# Designing a minibinder against a Cellvibrio DUF1795 protein

The target was a DUF1795 domain-containing protein from Cellvibrio: MVTDILNKLRFYLAVVSQAALLLFASATQATTVHLAPGLEITLPSSLALDVIPPQDQISSPVIAGVISGEPGYFIAANKVKTWEKNSVLWKRLESEIRKRSTDGEFTLNQRGHFVTRTNDKVWFHVYHYTTAEQSHQQVYFLLKDQRTTYWITLTMVEGVDINLTIPIAKALIRRARVI

The starting design was a minibinder of 66 residues: MREYRYEVRKFDDMWIVHLKFDLPRTKRKLYLVFLADENATEEEIRKALERILDYFEKKLKKRRRR

Computed backbone of the complex, before any changes:
């Protein structure tokens, strides 16, 4: 009981500390990762992040966030080849979710938008749904400039609070550049 | 200890990949979602998933050595 509370508190503090370090460490040396063709993100060295390199030239690298010495969340991206307005892209994604979800049901728990440091627009949706007795919370980001669209996903290890990892993902994605 | 399940579906001009696996000895269950390039084969997707599993194994081993 006390051990459970202390572990949750340590986890909470670790996630909050990572968000705070992003805000304060913007002037530190950084590593550039090409998450998708034409999309790069500059990672601050002060965060506990690993880059899982691609298996080959077809797969993209994955950013893994480390919380309390263990992998806790993952960020990955892919380029959308054909420009399409967001409402169509969200409807297509929701169609896929309905095909997988129990009874075709899902909940859109949150949506928002922000801009990157280079003024590219980002929109995100947070979905909750179940499949085959498993609960899912998934965050999808759409990053757009005038000609290019990227999907970015944030996935969490079971037990990681999505409301703590979303600010970290937003801070990382704000560092993205379309090249 | 590579007990995992995955599902691949076409999504726009890419693949959406759902990975489910149990972490060894911890009984924690993981659900991860990844996107893959449209030209990726199922074998290439599976190899990429195994790199992610390798990453978890390395991270967990380093913790136990301490």
């Amino acid at each position: 009981m006390v051990t459970d509370i202390l572990n949750k508190l340590r986890f909470y503090l670790a996630v909050v500390s990572q968000a705070a370090l992003l805000l304060f460490a913007s002037a530190t040396q950084a590593t550039t990762v090409h998450l998708a063709p034409g999309l790069e993100i500059t990672l601050p060295s002060s965060l506990a992040l690993d880059v899982i390199p691609p298996q080959d030239q077809i797969s993209s690298p994955v950013i893994a966030g480390v919380i309390s010495g263990e992998p806790g969340y993952f960020i990955a991206a892919n380029k959308v080849k054909t420009w399409e307005k967001n409402s169509v892209l969200w409807k297509r994604l929701e169609s896929e979710i309905r095909k997988r979800s129990t009874d075709g049901e899902f909940t859109l728990n949150q949506r928002g938008h922000f801009v990157t440091r280079t003024n590219d627009k980002v929109w995100f949706h947070v979905y909750h749904y179940t499949t085959a007795e498993q609960s899912h919370q998934q965050v999808y980001f759409l990053l757009k400039d005038q000609r290019t669209t990227y999907w970015i996903t944030l996935t969490m290890v079971e037990g990681v609070d999505i409301n703590l990892t979303i600010p970290i993902a937003k801070a990382l994605i704000r560092r993205a550049r379309v090249i | 200890m590579r007990e995992y399940r995955y599902e691949v579906r076409k999504f726009d001009d890419m693949w959406i990949v759902h990975l489910k696996f149990d972490l060894p000895r911890t009984k924690r269950k993981l659900y991860l979602v990844f996107l893959a390039d449209e030209n990726a084969t199922e074998e290439e997707i599976r190899k990429a998933l195994e790199r992610i599993l390798d990453y978890f194994e390395k991270k967990l081993k380093k913790r136990r050595r301490r």

The site spanned several of the target's strands, their neighboring loops, and a helical stretch from Leu89 to Arg100. Every structure and binding outcome described here was computed, not measured. Each candidate was made from the best design so far, called the parent, and compared with it.

## The binder's strands and their surroundings

The first candidate combined L30I+A36F, both in the binder's third strand. The starting design could not be placed reliably on the target, so Leu30 and Ala36 had no assignable contacts. Predicted binding was improved, and this became the parent. Ile30 rested against target Val157, and the backbone of Phe36 hydrogen-bonded to target Asn78. The pair may have helped seat the strand, though their effects were not separated.

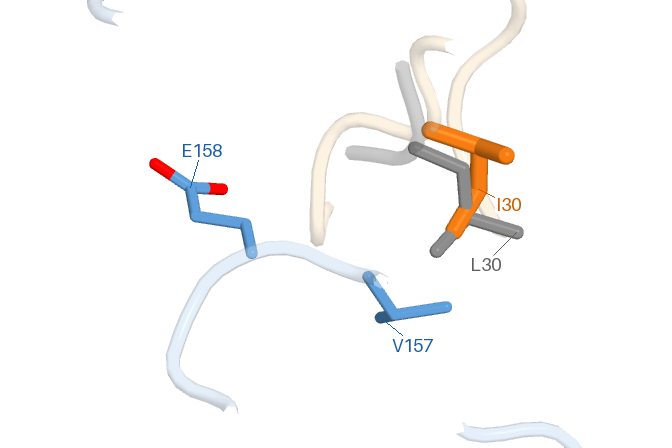
L30I beside target Val157 and Glu158, with the old side chain in gray, the new one in orange and target residues in blue. Throughout, dashed lines are the polar contacts of just the one model drawn; only those that persist from model to model count as bonds in the text.

F11Y+E44Y changed binder Phe11, which lay against target Arg92, Leu93 and Trp151 from the first strand, and helix residue Glu44, which touched target Ile58. The pair was computed to be unfavorable and was dropped. Tyr11 kept only Arg92, while Tyr44 hydrogen-bonded to target Ser59. The added hydroxyl at position 11 may have fitted poorly in a largely nonpolar patch, although Tyr44 could also have been responsible.

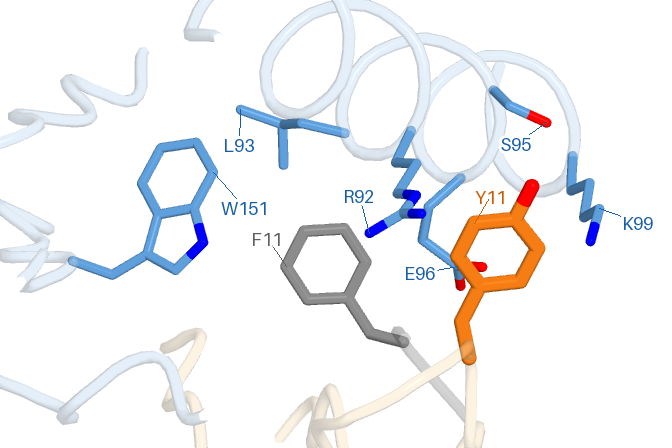
F11Y with target Arg92, Leu93, Glu96 and Trp151.

In F36L+R64K, binder Phe36 had bonded to target Asn78 through its backbone, and Arg64, in the tail, had no lasting partner. Predicted binding was unchanged, so the parent stayed. Leu36 touched target Ser59 instead, suggesting that an aromatic ring was not essential here.

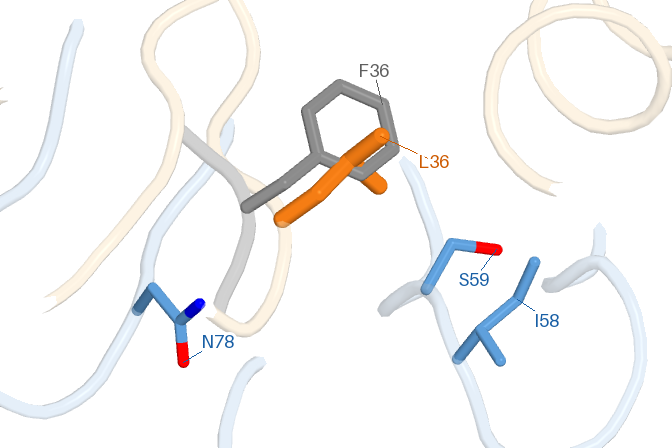
F36L near target Ile58, Ser59 and Asn78.

R28N+N39Q replaced third-strand Arg28, which formed a salt bridge with target Glu70 and bonded to the backbone of target Glu158, and loop residue Asn39, which grazed target Lys81. Predicted affinity decreased, and the candidate was set aside. Neither new residue held a steady contact. Removing a positive charge beside acidic residues was the likeliest cost.

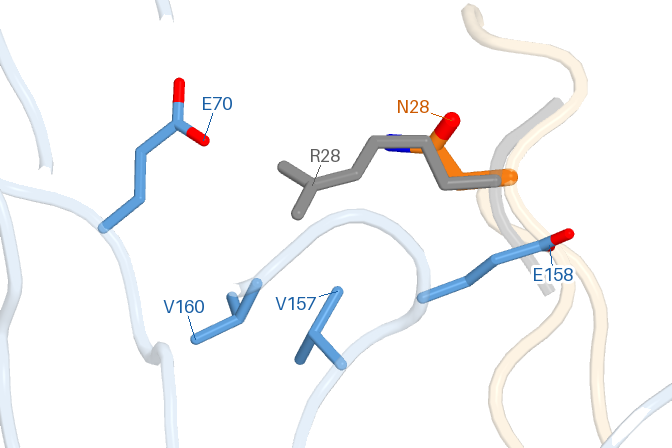
R28N with target Glu70, Val157 and Glu158.

Next came L32A+D37V. Binder Leu32, in the third strand, had leaned on target Phe74, and loop residue Asp37 had scarcely reached target Asn78. The result was a predicted loss, and neither substitution was kept. Ala32 touched target Thr155 in place of Phe74, and Val37 met target Ile58. Alanine was probably too short to cover the aromatic ring.

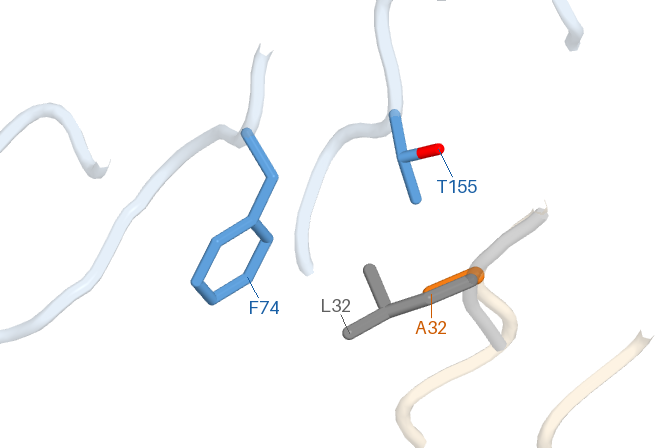
L32A beside target Phe74 and Thr155.

V33N altered a third-strand valine that touched target Thr155 and made a backbone hydrogen bond to target Thr153. Predicted affinity stayed about level, and the parent was retained. Asn33 hydrogen-bonded to target Gln138 and Tyr140. These polar partners may have just repaid the lost packing and the cost of stripping water from an amide.

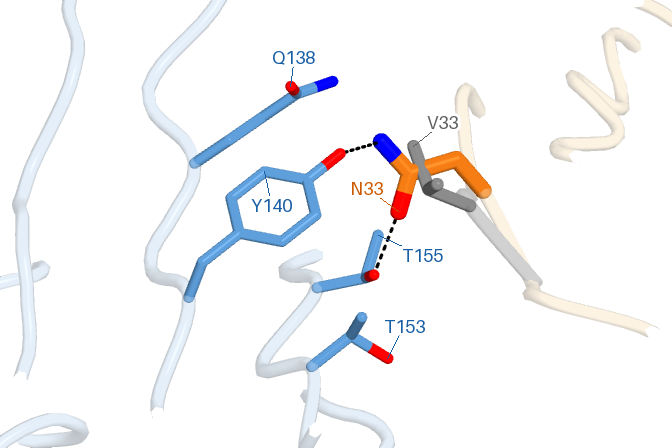
V33N among target Gln138, Tyr140, Thr153 and Thr155.

R28K+K47R exchanged basic residues at binder Arg28, the partner of target Glu70 and Glu158, and at helix residue Lys47, which lay against target Gln55. The exchange was computed to be neutral and was not adopted. Lys28 only brushed those partners, while Arg47 added a salt bridge to target Asp56. Either keeping the charge at position 28 sufficed, or the new bridge offset the lost one.

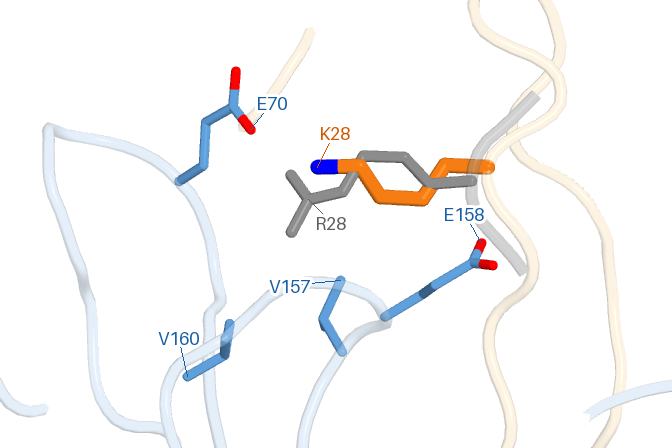
R28K with target Glu70, Val157 and Glu158.

K10Y replaced a first-strand lysine in marginal contact with target Glu96. Predicted binding was unchanged, as was the parent. Tyr10 made equally little contact, so this side chain probably contributed little to the interface.

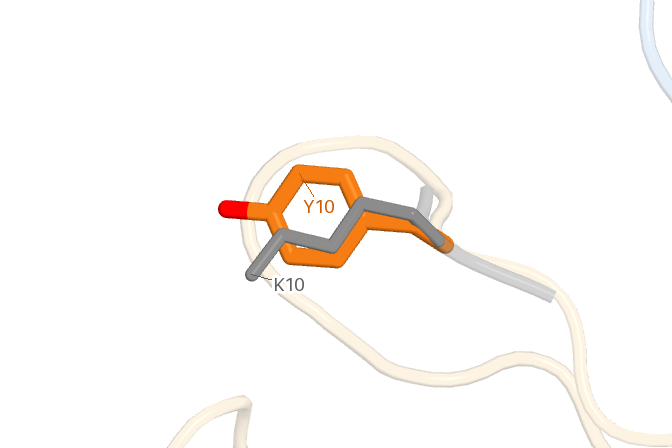
K10Y, with no target residue near enough to be drawn.

H18K+V33L changed second-strand His18, which hydrogen-bonded to target Glu96 and lay against target Arg100, along with binder Val33, next to target Thr155. Together they were predicted to impair binding and were discarded. Lys18 only skimmed target Thr131 and His136, Leu33 touched target Gln138, and binder Glu7 lost its salt bridge to Arg100. Lysine may have been repelled by that arginine, though a cost from the larger leucine could not be excluded.

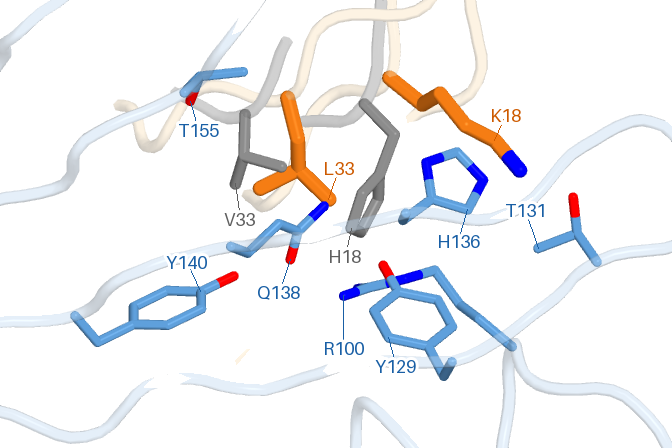
H18K+V33L with target Arg100, Thr131, His136, Gln138 and Thr155.

## Polar contacts around the site

A48N lengthened a helix residue that had hardly reached target Gln55 and Ser59. There was no appreciable predicted change, and the parent kept alanine. Asn48 hydrogen-bonded to Ser59 and the backbone of Gln55, but binder Arg51 and Tyr55 lost their packing against target Pro53 and Phe74, respectively. The gains and losses may have canceled.

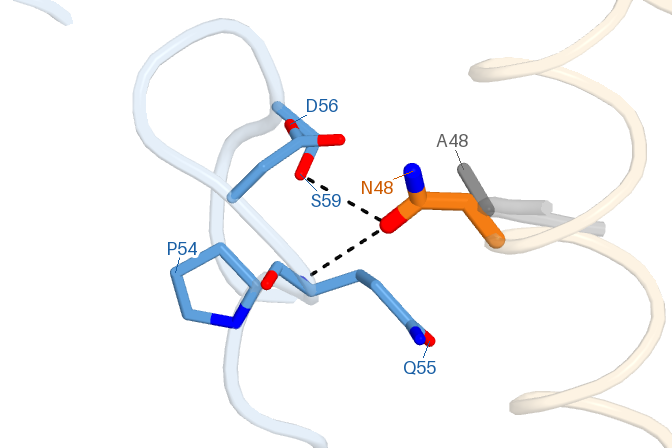
A48N near target Pro54, Gln55, Asp56 and Ser59.

D13E+R64K paired a substitution at the binder's unengaged Arg64 with one at loop residue Asp13, which bonded to the backbone of target Lys81 and Thr82. Predicted affinity held steady, and neither was carried forward. Glu13 still touched Lys81 and bonded to Thr82, so the loop appeared to accommodate either acid.

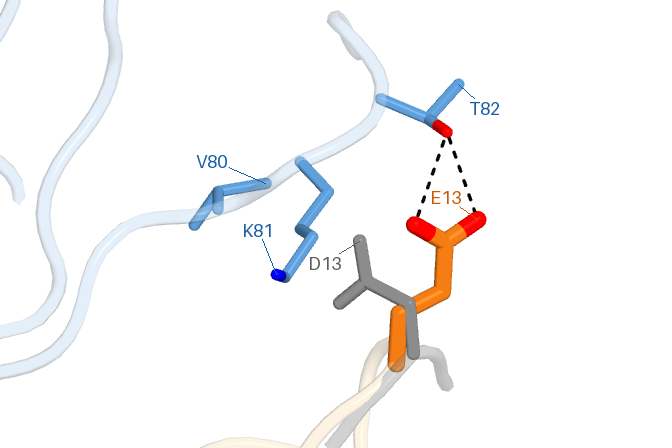
D13E beside target Val80, Lys81 and Thr82.

In Y31E+R65K, third-strand Tyr31 had hydrogen-bonded to target Arg100 and rested on target Gln134 and His136, while tail residue Arg65 had no stable contact. The pair was computed to be neutral, leaving the parent in place. Glu31 formed a salt bridge with Arg100 and a hydrogen bond to His136, but also approached target Glu133. Repulsion between the acids may have offset the attraction.

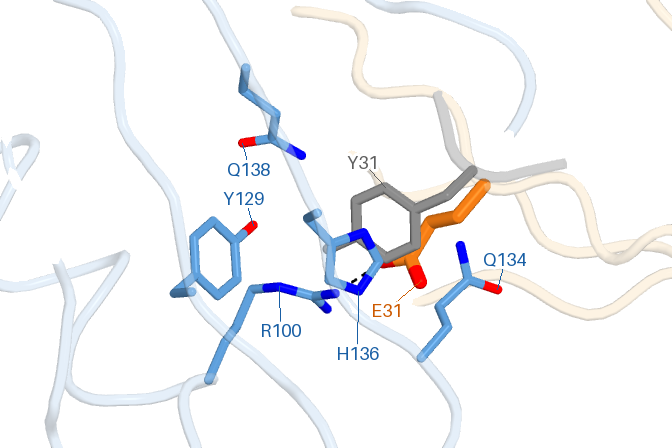
Y31E with target Arg100, Gln134 and His136.

K20L+R63Y replaced second-strand Lys20, close to the like charge of target Arg100, and helix residue Arg63, which grazed target Glu70. Predicted binding was unchanged, and the parent stood. Leu20 touched target Glu133, and Tyr63 found no regular partner. The repulsion had perhaps been mild, as it often is between flexible, solvated side chains.

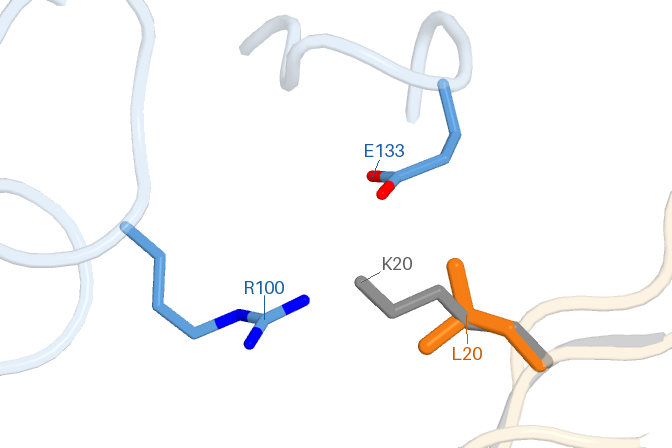
K20L near target Arg100 and Glu133.

D13P+K29R changed binder Asp13, bonded to target Lys81 and Thr82, and third-strand Lys29, which touched target Gln134 and bonded through its backbone to target Glu158. Neither a gain nor a loss was predicted, and the pair was left behind. Pro13 made no lasting contact, while Arg29 kept Gln134 and bonded to the backbone of target Glu133. The Asp13 hydrogen bonds seemed dispensable, at least alongside Arg29.

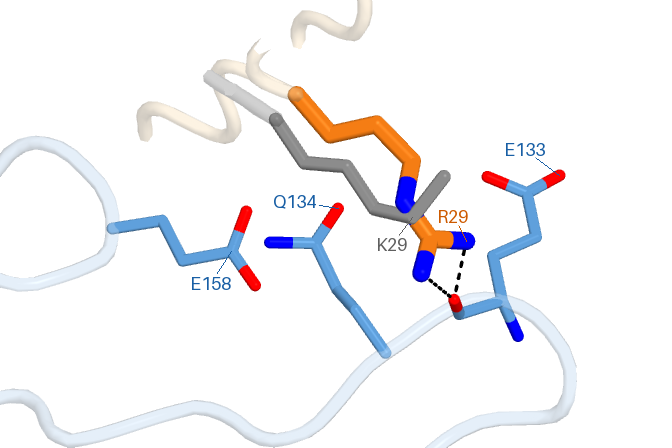
K29R with target Glu133, Gln134 and Glu158.

## The target surface around Val62 and Phe74

M14S+F34Y altered second-strand Met14, which lay on target Val80 and Trp151, and third-strand Phe34, which lay on target Val62. Predicted binding was reduced, and the candidate was rejected. No reliable bound arrangement emerged, so new contacts could not explain the result. Both substitutions made nonpolar contact residues more polar, and either might have unsettled the interface.

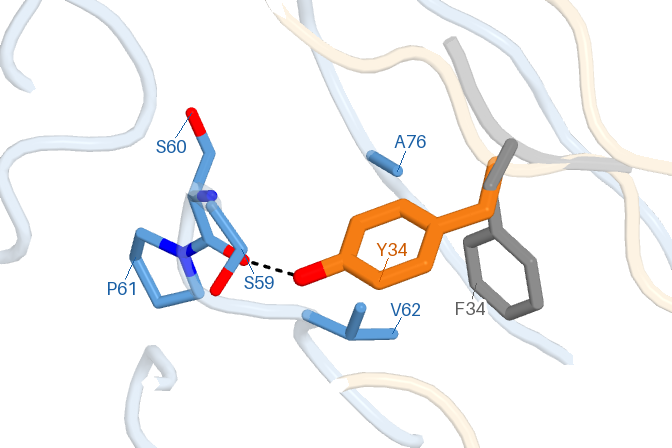
F34Y near target Pro61, Val62 and Ala76.

Y55W changed a helix tyrosine that hydrogen-bonded to target Asp50 and nestled among target Ile52, Ala64, Pro71 and Phe74. It was predicted to improve binding and joined L30I+A36F in the parent. Trp55 preserved those contacts and also reached target Gly65 and Val66. The larger indole probably covered this mostly nonpolar patch more fully while still offering a hydrogen-bond donor to Asp50.

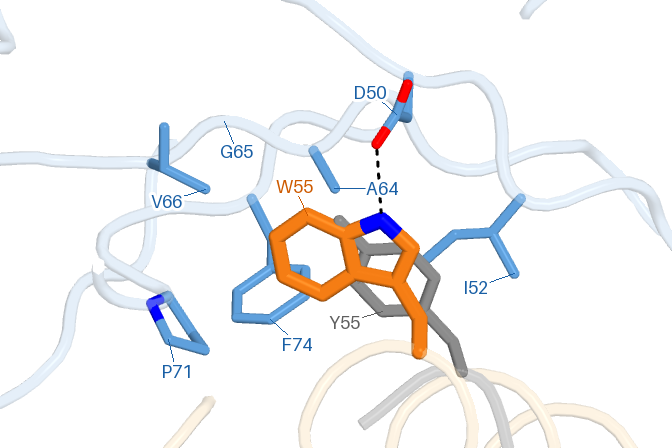
Y55W among target Asp50, Ile52, Ala64, Gly65, Val66, Pro71 and Phe74.

N39R+A48M replaced loop residue Asn39, which had no steady contact in this parent, and helix residue Ala48, which just brushed target Gln55. The predicted gain was large, and both were carried forward. Arg39 lay against target Ile58, while Met48 reached target Ile52, Pro53, Pro54, Pro61 and Val62. A long, flexible, nonpolar side chain plausibly filled a hydrophobic hollow that alanine and asparagine had left open. However, neither substitution was tested alone.

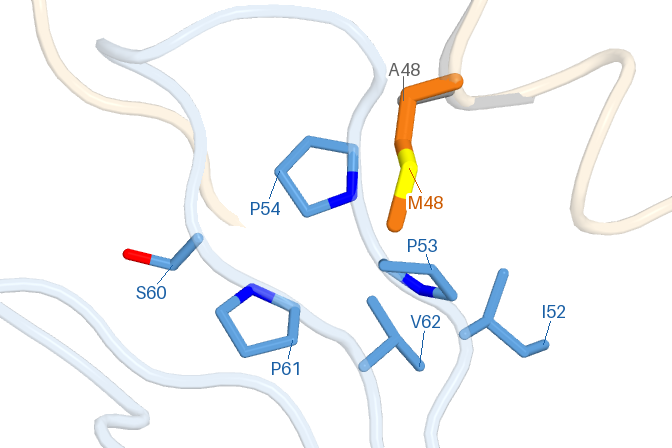
A48M with target Ile52, Pro53, Pro54, Pro61 and Val62.

A40V+L60F enlarged loop residue Ala40, in light contact with target Ile58 and Ser59, and helix residue Leu60, which rested on target Pro71. Predicted affinity decreased, so the parent was kept. Val40 engaged both of its neighbors more fully, but Phe60 lost Pro71, and binder His18 lost a hydrogen bond to target Arg100. The rigid ring may not have fitted where leucine did, or valine may have shifted the binder.

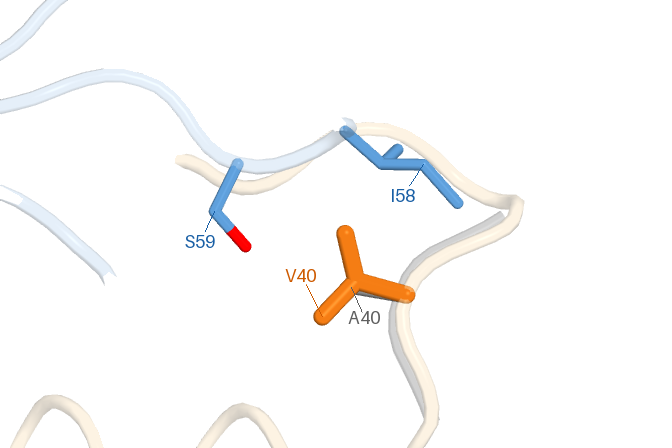
A40V beside target Ile58 and Ser59.

## The whole interface

The best design carried L30I+A36F+N39R+A48M+Y55W. Its interface was modelled with confidence, and its predicted binding was greatly improved over the start.

Its sequence was: MREYRYEVRKFDDMWIVHLKFDLPRTKRKIYLVFLFDERATEEEIRKMLERILDWFEKKLKKRRRR

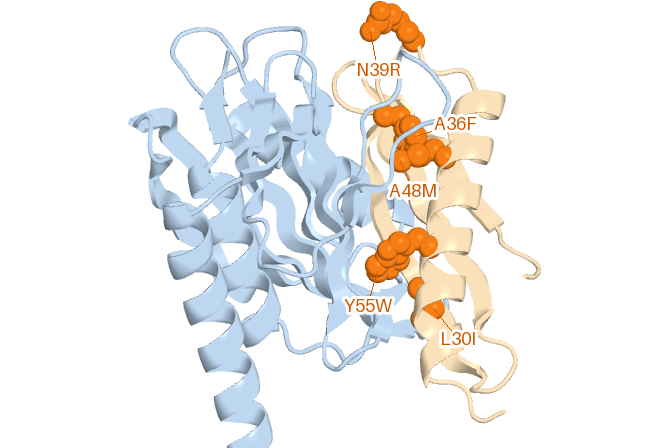
The final complex, with the target in pale blue, the binder in pale orange and side chains that differ from the start as orange spheres.

On the binder's helix, the predictions favored substantial hydrophobic side chains. Trp55 covered the patch around target Ala64 and Phe74 while bonding to target Asp50, and it was the only individually isolated gain. Met48, introduced with loop residue Arg39, occupied the proline-rich hollow beside target Val62, and Leu60 covered target Pro71.

On the binder's strands, they favored nonpolar residues: Phe11 and Met14 against target Trp151, Leu32 and Phe34 against target Phe74, and Ile30 together with phenylalanine or leucine at position 36. Backbone hydrogen bonds tied the third strand to target Asn78, Gln134 and Thr155. Among polar residues, the predictions supported a basic side chain at binder position 28, near target Glu70, and keeping binder His18 beside target Arg100. Most of these preferences were inferred from paired substitutions.

The changes to avoid, by the same evidence, were shrinking the nonpolar strand contacts at binder positions 14 and 32, adding hydroxyls at 11 and 34, placing lysine at 18, and enlarging 40 and 60 together. New hydrogen bonds or salt bridges at 31, 33, 47 and 48 were tolerated without a predicted gain. Above all, the predictions favored fuller coverage of the target's hydrophobic patches with side chains shaped to fit them.